# Editing a minibinder against a cold-shock domain

The target is a CSD domain-containing protein from Actinomycetota, and the sequence shown may be just one domain of it.

Target sequence: MKTSKLKGIVKWFSPENGFGFIESEHGETGDIFVEYSSILMDGFKVLNKGQKVEFELDKDDRGSIAKKVMAIK

Starting binder, 90 residues: SEEEIEEYLEKLEELEEEIDEVPENNLSELVDRIDEIVDKIDELFKEVEEEFGEEEGESPEVRRLKRRMKLVKKKAYNKALNAWLEKRSQ

Structure prediction before any mutation:
């Protein structure tokens, strides 16, 4: 099942390592993993600490993962 | 001077030890601690750039110091990544 888009704030992101973590504004526990390949190709490929983002929440056996991440505002 | 470079190396070594000591059993706390340590490394890097950068003929010692700072920063981020990946392998 696909979920609605959620909003969050980038905790930190390492462009050298191609991953980071997002803190959700929707009260989800734990940090949400984001990897470079999940950032929308036509938008930003770099996320900055404190950057507001919109994303689709996905879960796997590791935990919460952000997909289709887009920088907003 | 060599003494100033050595002082920076000592501070960086202390930060590297902090990275090694971060507990891996709480990913949220690990992510926050790594963020704090990386901020401190970035501050040291800025201090080195202000003190030694932009001078003609930057010394090999300063270049190695900057490279070590980048490597320690990469180590910090890799620790968070590895901890996240290990949750998968339980």
């Amino acid at each position: 099942m696909k979920t609605s888009k959620l909003k969050g704030i980038v905790k930190w992101f390492s462009p050298e390592n191609g991953f980071g973590f997002i803190e959700s504004e929707h009260g989800e526990t734990g940090d949400i993993f984001v990897e470079y390949s999940s950032i929308l190709m036509d938008g930003f490929k770099v996320l900055n600490k404190g950057q507001k983002v919109e994303f689709e929440l996905d879960k796997d056996d590791r935990g919460s993962i952000a997909k289709k991440v887009m920088a907003i505002k | 001077s060599e003494e100033e470079i050595e002082e920076y190396l000592e501070k960086l070594e202390e930060l590297e030890e902090e990275i090694d000591e971060v507990p891996e059993n709480n990913l949220s706390e690990l992510v926050d601690r790594i963020d704090e340590i990386v901020d401190k490394i970035d501050e040291l890097f800025k201090e080195v750039e202000e003190e030694f950068g932009e001078e003609e003929g930057e010394s090999p010692e300063v270049r190695r110091l900057k490279r070590r700072m980048k490597l320690v920063k990469k180590k910090a981020y890799n620790k968070a990544l590895n901890a996240w990946l290990e949750k998968r392998s339980q």

All structures and binding effects described here are computed predictions that only experiments could confirm.

## Helix 3 and its surroundings

The first round made two edits to the binder, Ser28→Arg + Tyr77→Phe, and the modelled interface deteriorated. Ser28, on helix 2, had formed a hydrogen bond with the target's Asp31, while Tyr77, on helix 3, had rested against the target's Trp12 and Ser14. The variant could not be placed reliably on the target, so its contacts were unknown and neither edit could be singled out. The starting design remained the baseline.

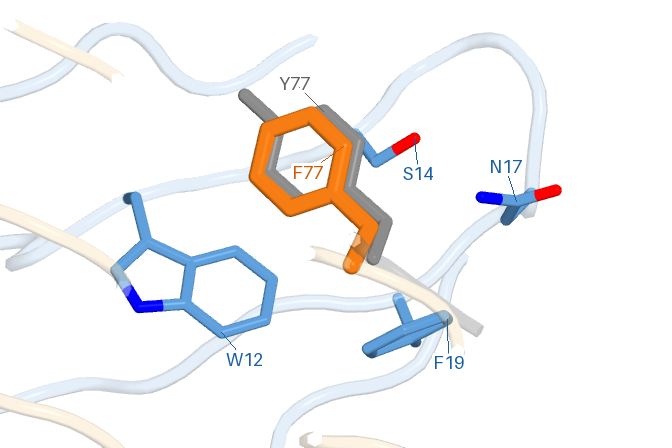
Tyr77→Phe near the target's Trp12, Ser14, Asn17 and Phe19, with the old side chain in gray, the new one in orange and target residues in blue. These views use one predicted model apiece and draw its polar contacts as dashes; some don't hold up in repeat predictions, and the text doesn't count them.

With Leu85→Glu + Lys87→Tyr in round 2, the modelled interface held level. Both positions lie on helix 3 near the target's Arg62. Leu85 had only grazed that arginine, and Glu85 found no lasting partner despite its complementary charge. Lys87's hydrogen bond to the Arg62 backbone gave way to packing by the tyrosine, and the binder's Trp84 lost touch with Arg62. The changes may have offset each other, and neither edit was kept.

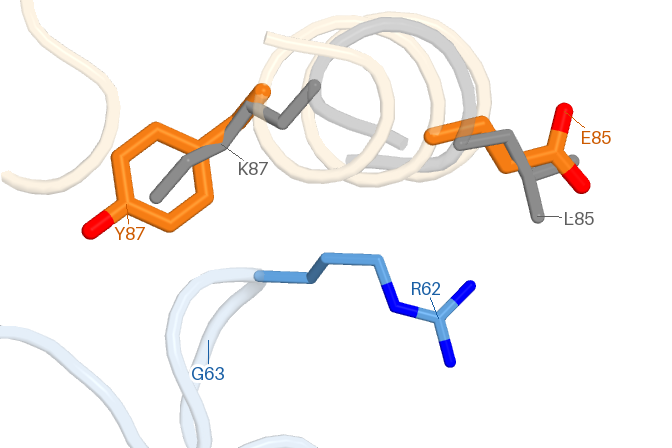
Leu85→Glu + Lys87→Tyr beside the target's Arg62 and Gly63.

Round 3, Glu17→Lys, made no real difference to the modelled interface. This helix 1 position had no regular contact with the target as either residue, which probably explains why even a charge reversal passed unnoticed. The baseline stayed the same.

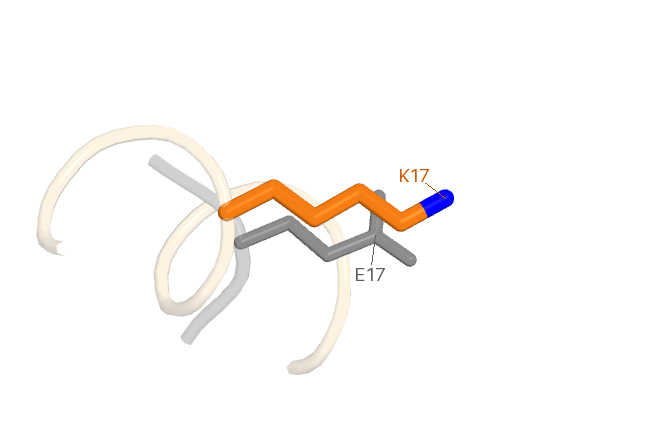
Glu17→Lys, with no target residue near enough to be drawn.

Tyr77→Trp + Leu81→Phe came next, and the modelled interface deteriorated. In the baseline, Tyr77 lay against the target's Trp12 and Ser14, and Leu81 against its Phe19 and Phe33. With both enlarged, the prediction gave no dependable binding arrangement, and the pair was dropped. Aromatic rings often pack well together, but one or both of these may have been too bulky for the space available.

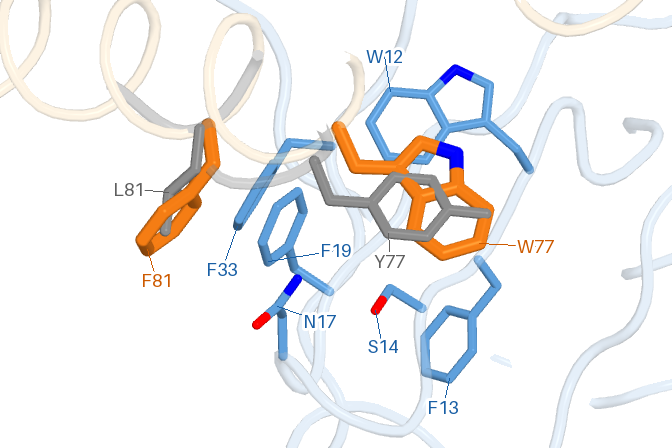
Tyr77→Trp + Leu81→Phe among the target's Trp12, Ser14, Phe19 and Phe33.

Round 5 introduced Ala80→Arg, and the modelled interface deteriorated sharply. The small methyl group of Ala80 had sat directly against the target's Trp12, whereas the arginine variant had no trustworthy placement at all. A long, charged side chain probably could not fit where helix 3 approached the ring so closely. The alanine stayed.

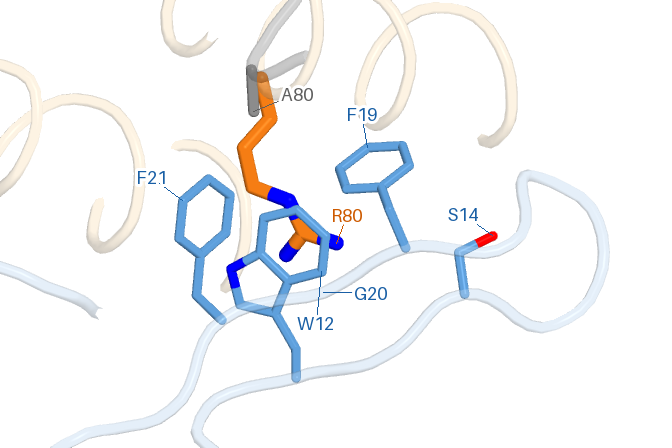
Ala80→Arg, with the variant laid onto the earlier design's pose, near the target's Trp12, Phe19 and Phe21.

After Tyr77→His in round 6, the modelled interface was about as good as before. Histidine's smaller, more polar ring covered the same target residues, Trp12 and Ser14. Farther along the helix, the binder's Trp84 and Lys87 both lost their contacts with the target's Arg62 at no evident cost, suggesting that these mattered little. The baseline kept its tyrosine.

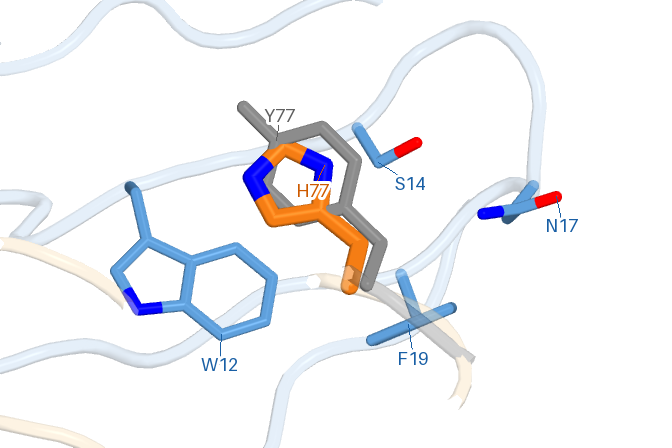
Tyr77→His next to the target's Trp12, Ser14 and Phe19.

The modelled interface deteriorated in round 7, which combined Leu81→Phe + Trp84→Gln. Trp84 had spread across the target's Phe21, Phe33, Arg62 and Ile65, next to Leu81's contacts with Phe19 and Phe33. The variant's position on the target was uncertain, and it was set aside. Glutamine would be a poor substitute for a broad ring on this largely hydrophobic patch, but Leu81→Phe had also been present in round 4, so either edit could have been responsible.

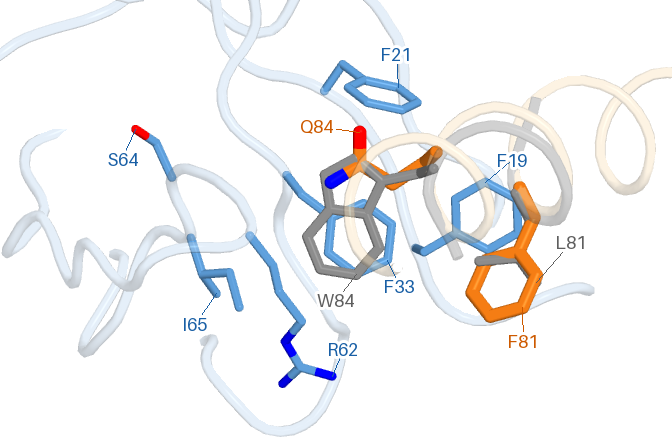
Leu81→Phe + Trp84→Gln facing the target's Phe19, Phe21, Phe33 and Ile65.

Round 8 took Tyr77→Phe on its own and left the modelled interface essentially unchanged. Phenylalanine preserved the packing against the target's Trp12 and Ser14 and also reached Phe19, so the tyrosine hydroxyl appeared dispensable. The edit was not adopted, but it pointed to Ser28→Arg, alone or in combination, as the likelier problem in round 1.

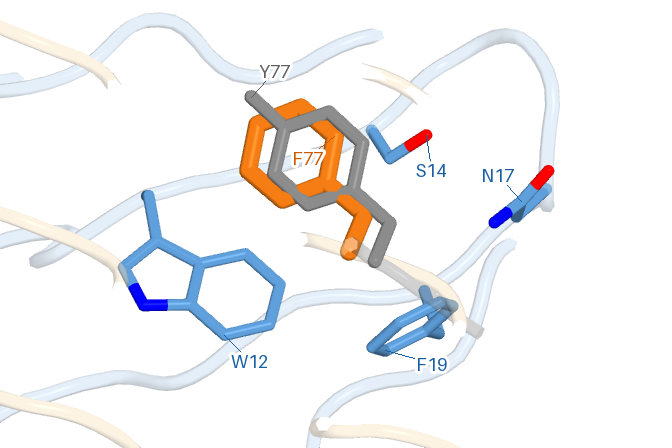
Tyr77→Phe alongside the target's Trp12, Ser14 and Phe19.

## Around the target's Lys49 and Arg62

Round 9 made the edit Asp35→Gly, and the modelled interface improved. Asp35, on helix 2, had packed against the target's Trp12 and formed a salt bridge with its Lys49. Glycine gave up the bridge and hardly reached Trp12. Elsewhere, the binder's Val31 gained contact with the target's Asp31, while Trp84 and Lys87 let go of Arg62.

These contacts did not readily explain the gain, especially as glycine tends to destabilize helices. Perhaps a carboxylate pressed against the tryptophan had cost more than its salt bridge returned, or removing it let helix 2 settle more comfortably. This variant became the baseline.

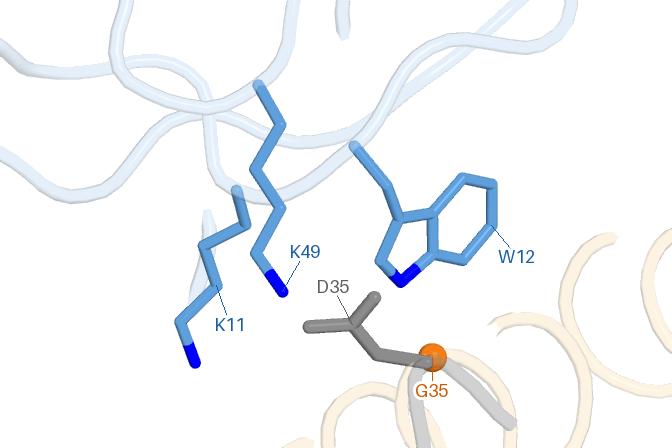
Asp35→Gly near the target's Lys11, Trp12 and Lys49.

Trp84→Leu + Arg88→Lys followed in round 10, and the modelled interface deteriorated. Where Trp84 had covered the target's Phe21, Phe33 and Ile65, leucine held on to Phe33 and touched Arg62 instead of the others. Arg88 had lain against the target's Arg62, despite their like charges, and made a backbone hydrogen bond with it. Lys88 packed against the target's Asp61 and Arg62 without that bond, and the binder's Val31 lost its contact with the target's Asp31. Reduced hydrophobic coverage was a plausible cause, though the edits were not separated. Both were discarded.

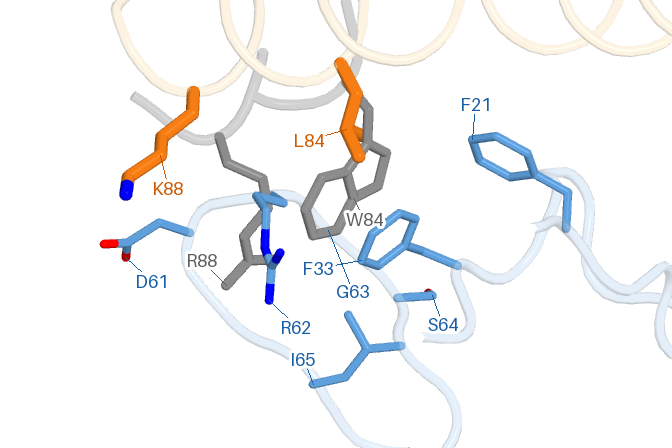
Trp84→Leu + Arg88→Lys by the target's Phe21, Phe33, Asp61, Arg62 and Ile65.

In round 11, Ser28→Arg + Trp84→Leu caused the modelled interface to deteriorate severely, and the baseline stood. The pair removed both the serine that bonded to the target's Asp31 and the ring covering its Phe21, Phe33 and Ile65, and no credible complex emerged. Leu84 had still allowed a defined complex in round 10, which cast further suspicion on Arg28. Arginine might seem a natural partner for aspartate, but it may have been too long here, or too near the target's positively charged Lys11.

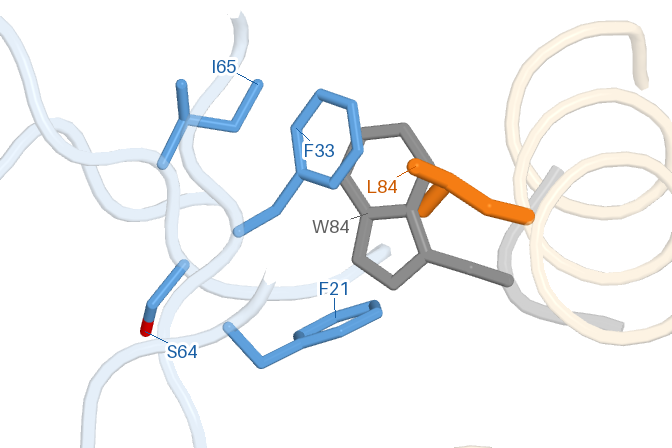
Trp84→Leu opposite the target's Phe21, Phe33 and Ile65.

Glu21→Ala, in round 12, neither improved nor harmed the modelled interface appreciably. Like position 17, this helix 1 site made no sustained contact with the target before or after the edit, so the glutamate was left in place.

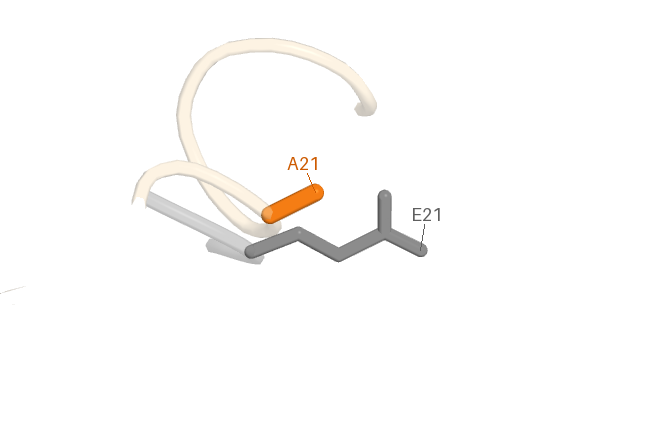
Glu21→Ala, with no target residue close enough to appear.

## Around the target's Asn17 and Phe21

Round 13 paired Glu4→Ser + Asn78→Phe, and the modelled interface improved. Position 4, on helix 1, stayed clear of the target throughout. On helix 3, Asn78 had only brushed the target's Asn17, whereas Phe78 packed against both Asn17 and Phe19. The binder's Ile34 also came into contact with the target's Trp12. Extending the nonpolar surface over Phe19 was the likelier source of the gain, although neither edit was tried alone. Both entered the baseline.

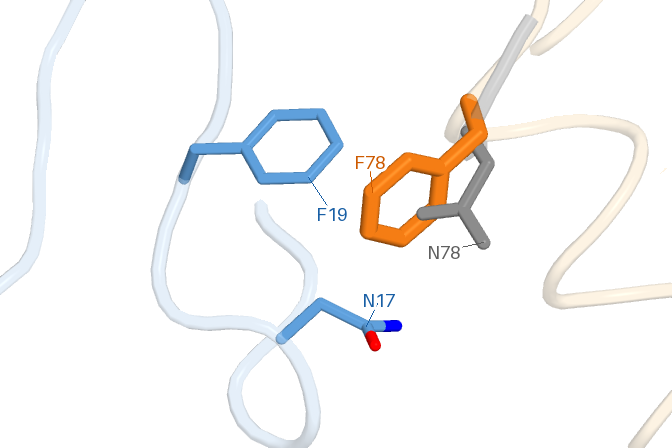
Asn78→Phe beside the target's Asn17 and Phe19.

Under Lys74→Leu + Trp84→Phe in round 14, the modelled interface deteriorated. The contacts offered little explanation: position 74 skimmed the target's Asn17 either way, and Phe84 met Phe21, Phe33 and Ile65 just as tryptophan had. The smaller ring may have covered them less fully, in keeping with the earlier Trp84 variants, but losing the lysine could also have mattered. Neither edit was carried forward.

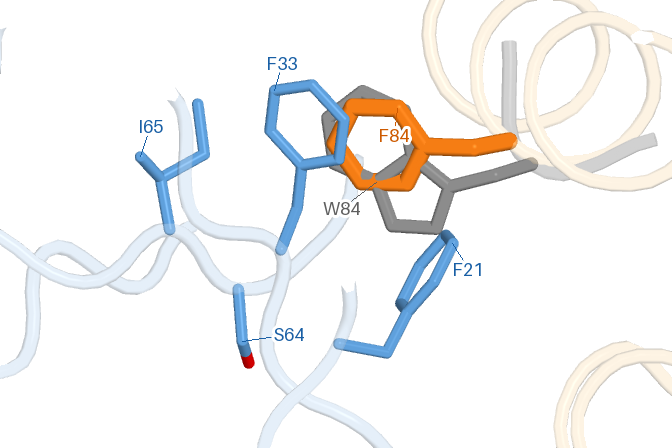
Trp84→Phe against the target's Phe21, Phe33 and Ile65.

Round 15 changed helix 2 with Leu27→Phe + Val31→Leu, and the modelled interface improved. Leu27 had scarcely met the target's Asp31, but Phe27 packed against it and against Phe21. Leu31 retained valine's contacts with the target's Trp12, Phe21 and Asp31, along with the backbone hydrogen bond to Trp12, and extended to Lys11. The binder's Ser28 gained a backbone hydrogen bond with the target's Lys11, while Arg88 lost its own with Arg62. Together, the larger hydrophobic side chains seemed to fill spare room, and the pair joined the baseline.

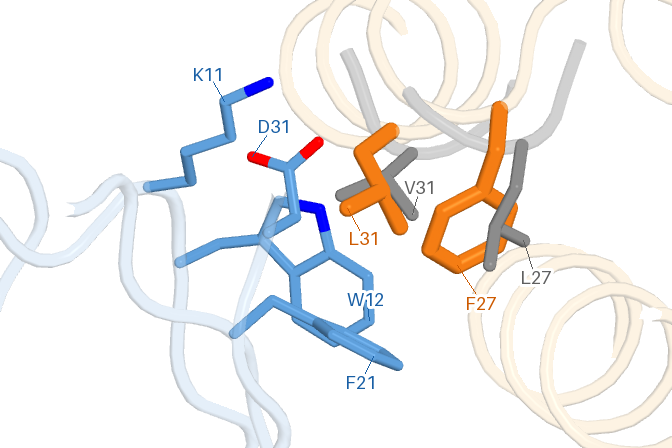
Leu27→Phe + Val31→Leu near the target's Lys11, Trp12, Phe21 and Asp31.

## Charged side chains around the rim

Asp32→Tyr was the sole edit of round 16, and the modelled interface deteriorated. Asp32, on helix 2, had formed a salt bridge with the target's Lys11, and tyrosine made no stable contact in its place. Unlike the bridge given up at position 35, this one appeared to be worth having, and the aspartate was retained.

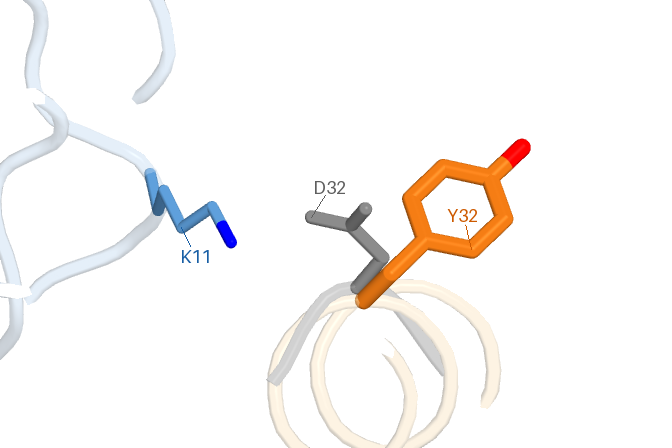
Asp32→Tyr next to the target's Lys11.

The modelled interface showed no clear change with Phe52→Tyr + Lys73→Arg in round 17. Position 52, on helix 2, did not engage the target in either form. On helix 3, Arg73 turned lysine's marginal contact with the target's Glu16 into a salt bridge. Exposed ion pairs compete with water and often add little, which may be why this one brought no evident benefit. The pair was not kept.

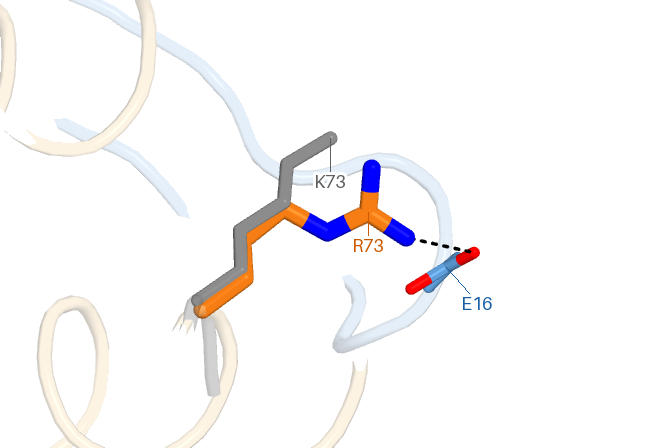
Lys73→Arg near the target's Glu16.

Round 18, Asp42→Asn, left the modelled interface much as it was. Neither side chain at this helix 2 position had a steady partner on the target, so removing the charge broke no interaction. The baseline was unchanged.

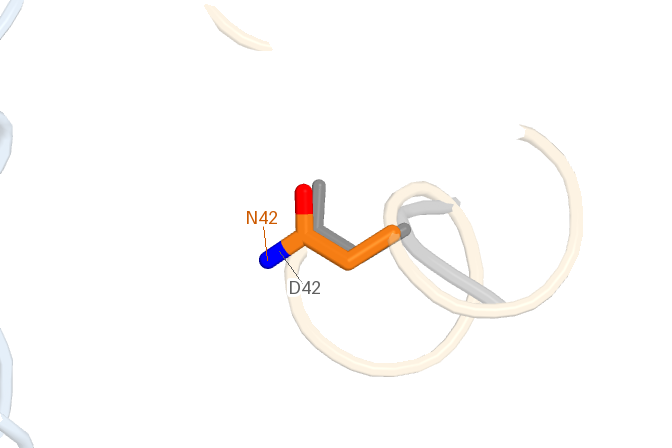
Asp42→Asn, with no target residue within drawing range.

## The interface as a whole

The best design was the baseline set in round 15, carrying Glu4→Ser + Leu27→Phe + Val31→Leu + Asp35→Gly + Asn78→Phe. Its modelled interface was greatly improved over the start and was predicted with confidence.

Final binder: SEESIEEYLEKLEELEEEIDEVPENNFSELLDRIGEIVDKIDELFKEVEEEFGEEEGESPEVRRLKRRMKLVKKKAYFKALNAWLEKRSQ

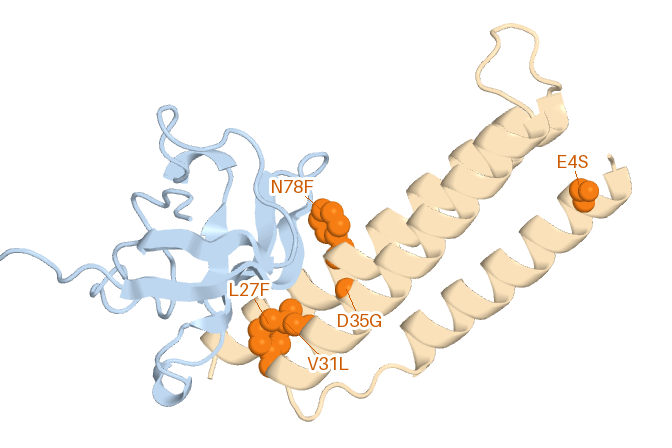
The whole final complex, with the target in pale blue, the binder in pale orange and side chains that differ from the start as orange spheres.

The predictions favor a binder that covers the target's Trp12, Phe19, Phe21 and Phe33 with closely fitted, mostly nonpolar side chains. On helix 2, that means Phe27 against the target's Phe21, Leu31 across Trp12 and Phe21, and Ile34 on Trp12. On helix 3, it means Phe78 on the target's Asn17 and Phe19, Leu81 on Phe19 and Phe33, and the broad Trp84 over Phe21, Phe33 and Ile65. Beside the target's Trp12, they favor a small alanine at 80, glycine over aspartate at 35, and a medium-sized ring at 77, where tyrosine, phenylalanine and histidine served about equally.

Among polar contacts, the predictions support Asp32 paired with the target's Lys11 and, less directly, a compact Ser28 bonding to its Lys11 and Asp31. The binder's Asp39 also bridged to the target's Lys49, but was never varied. Contacts with the target's Glu16 and Arg62 appeared to count for little.

The clearest edits to avoid are arginine at 80 and tyrosine in place of Asp32. Arginine at 28, phenylalanine at 81, tryptophan at 77 and smaller replacements for Trp84 also look unfavorable, though each was seen only alongside another edit. Overall, the predictions favor adding hydrophobic bulk where a side chain falls just short of the target's aromatic rings, and preserving the fit where it already meets them.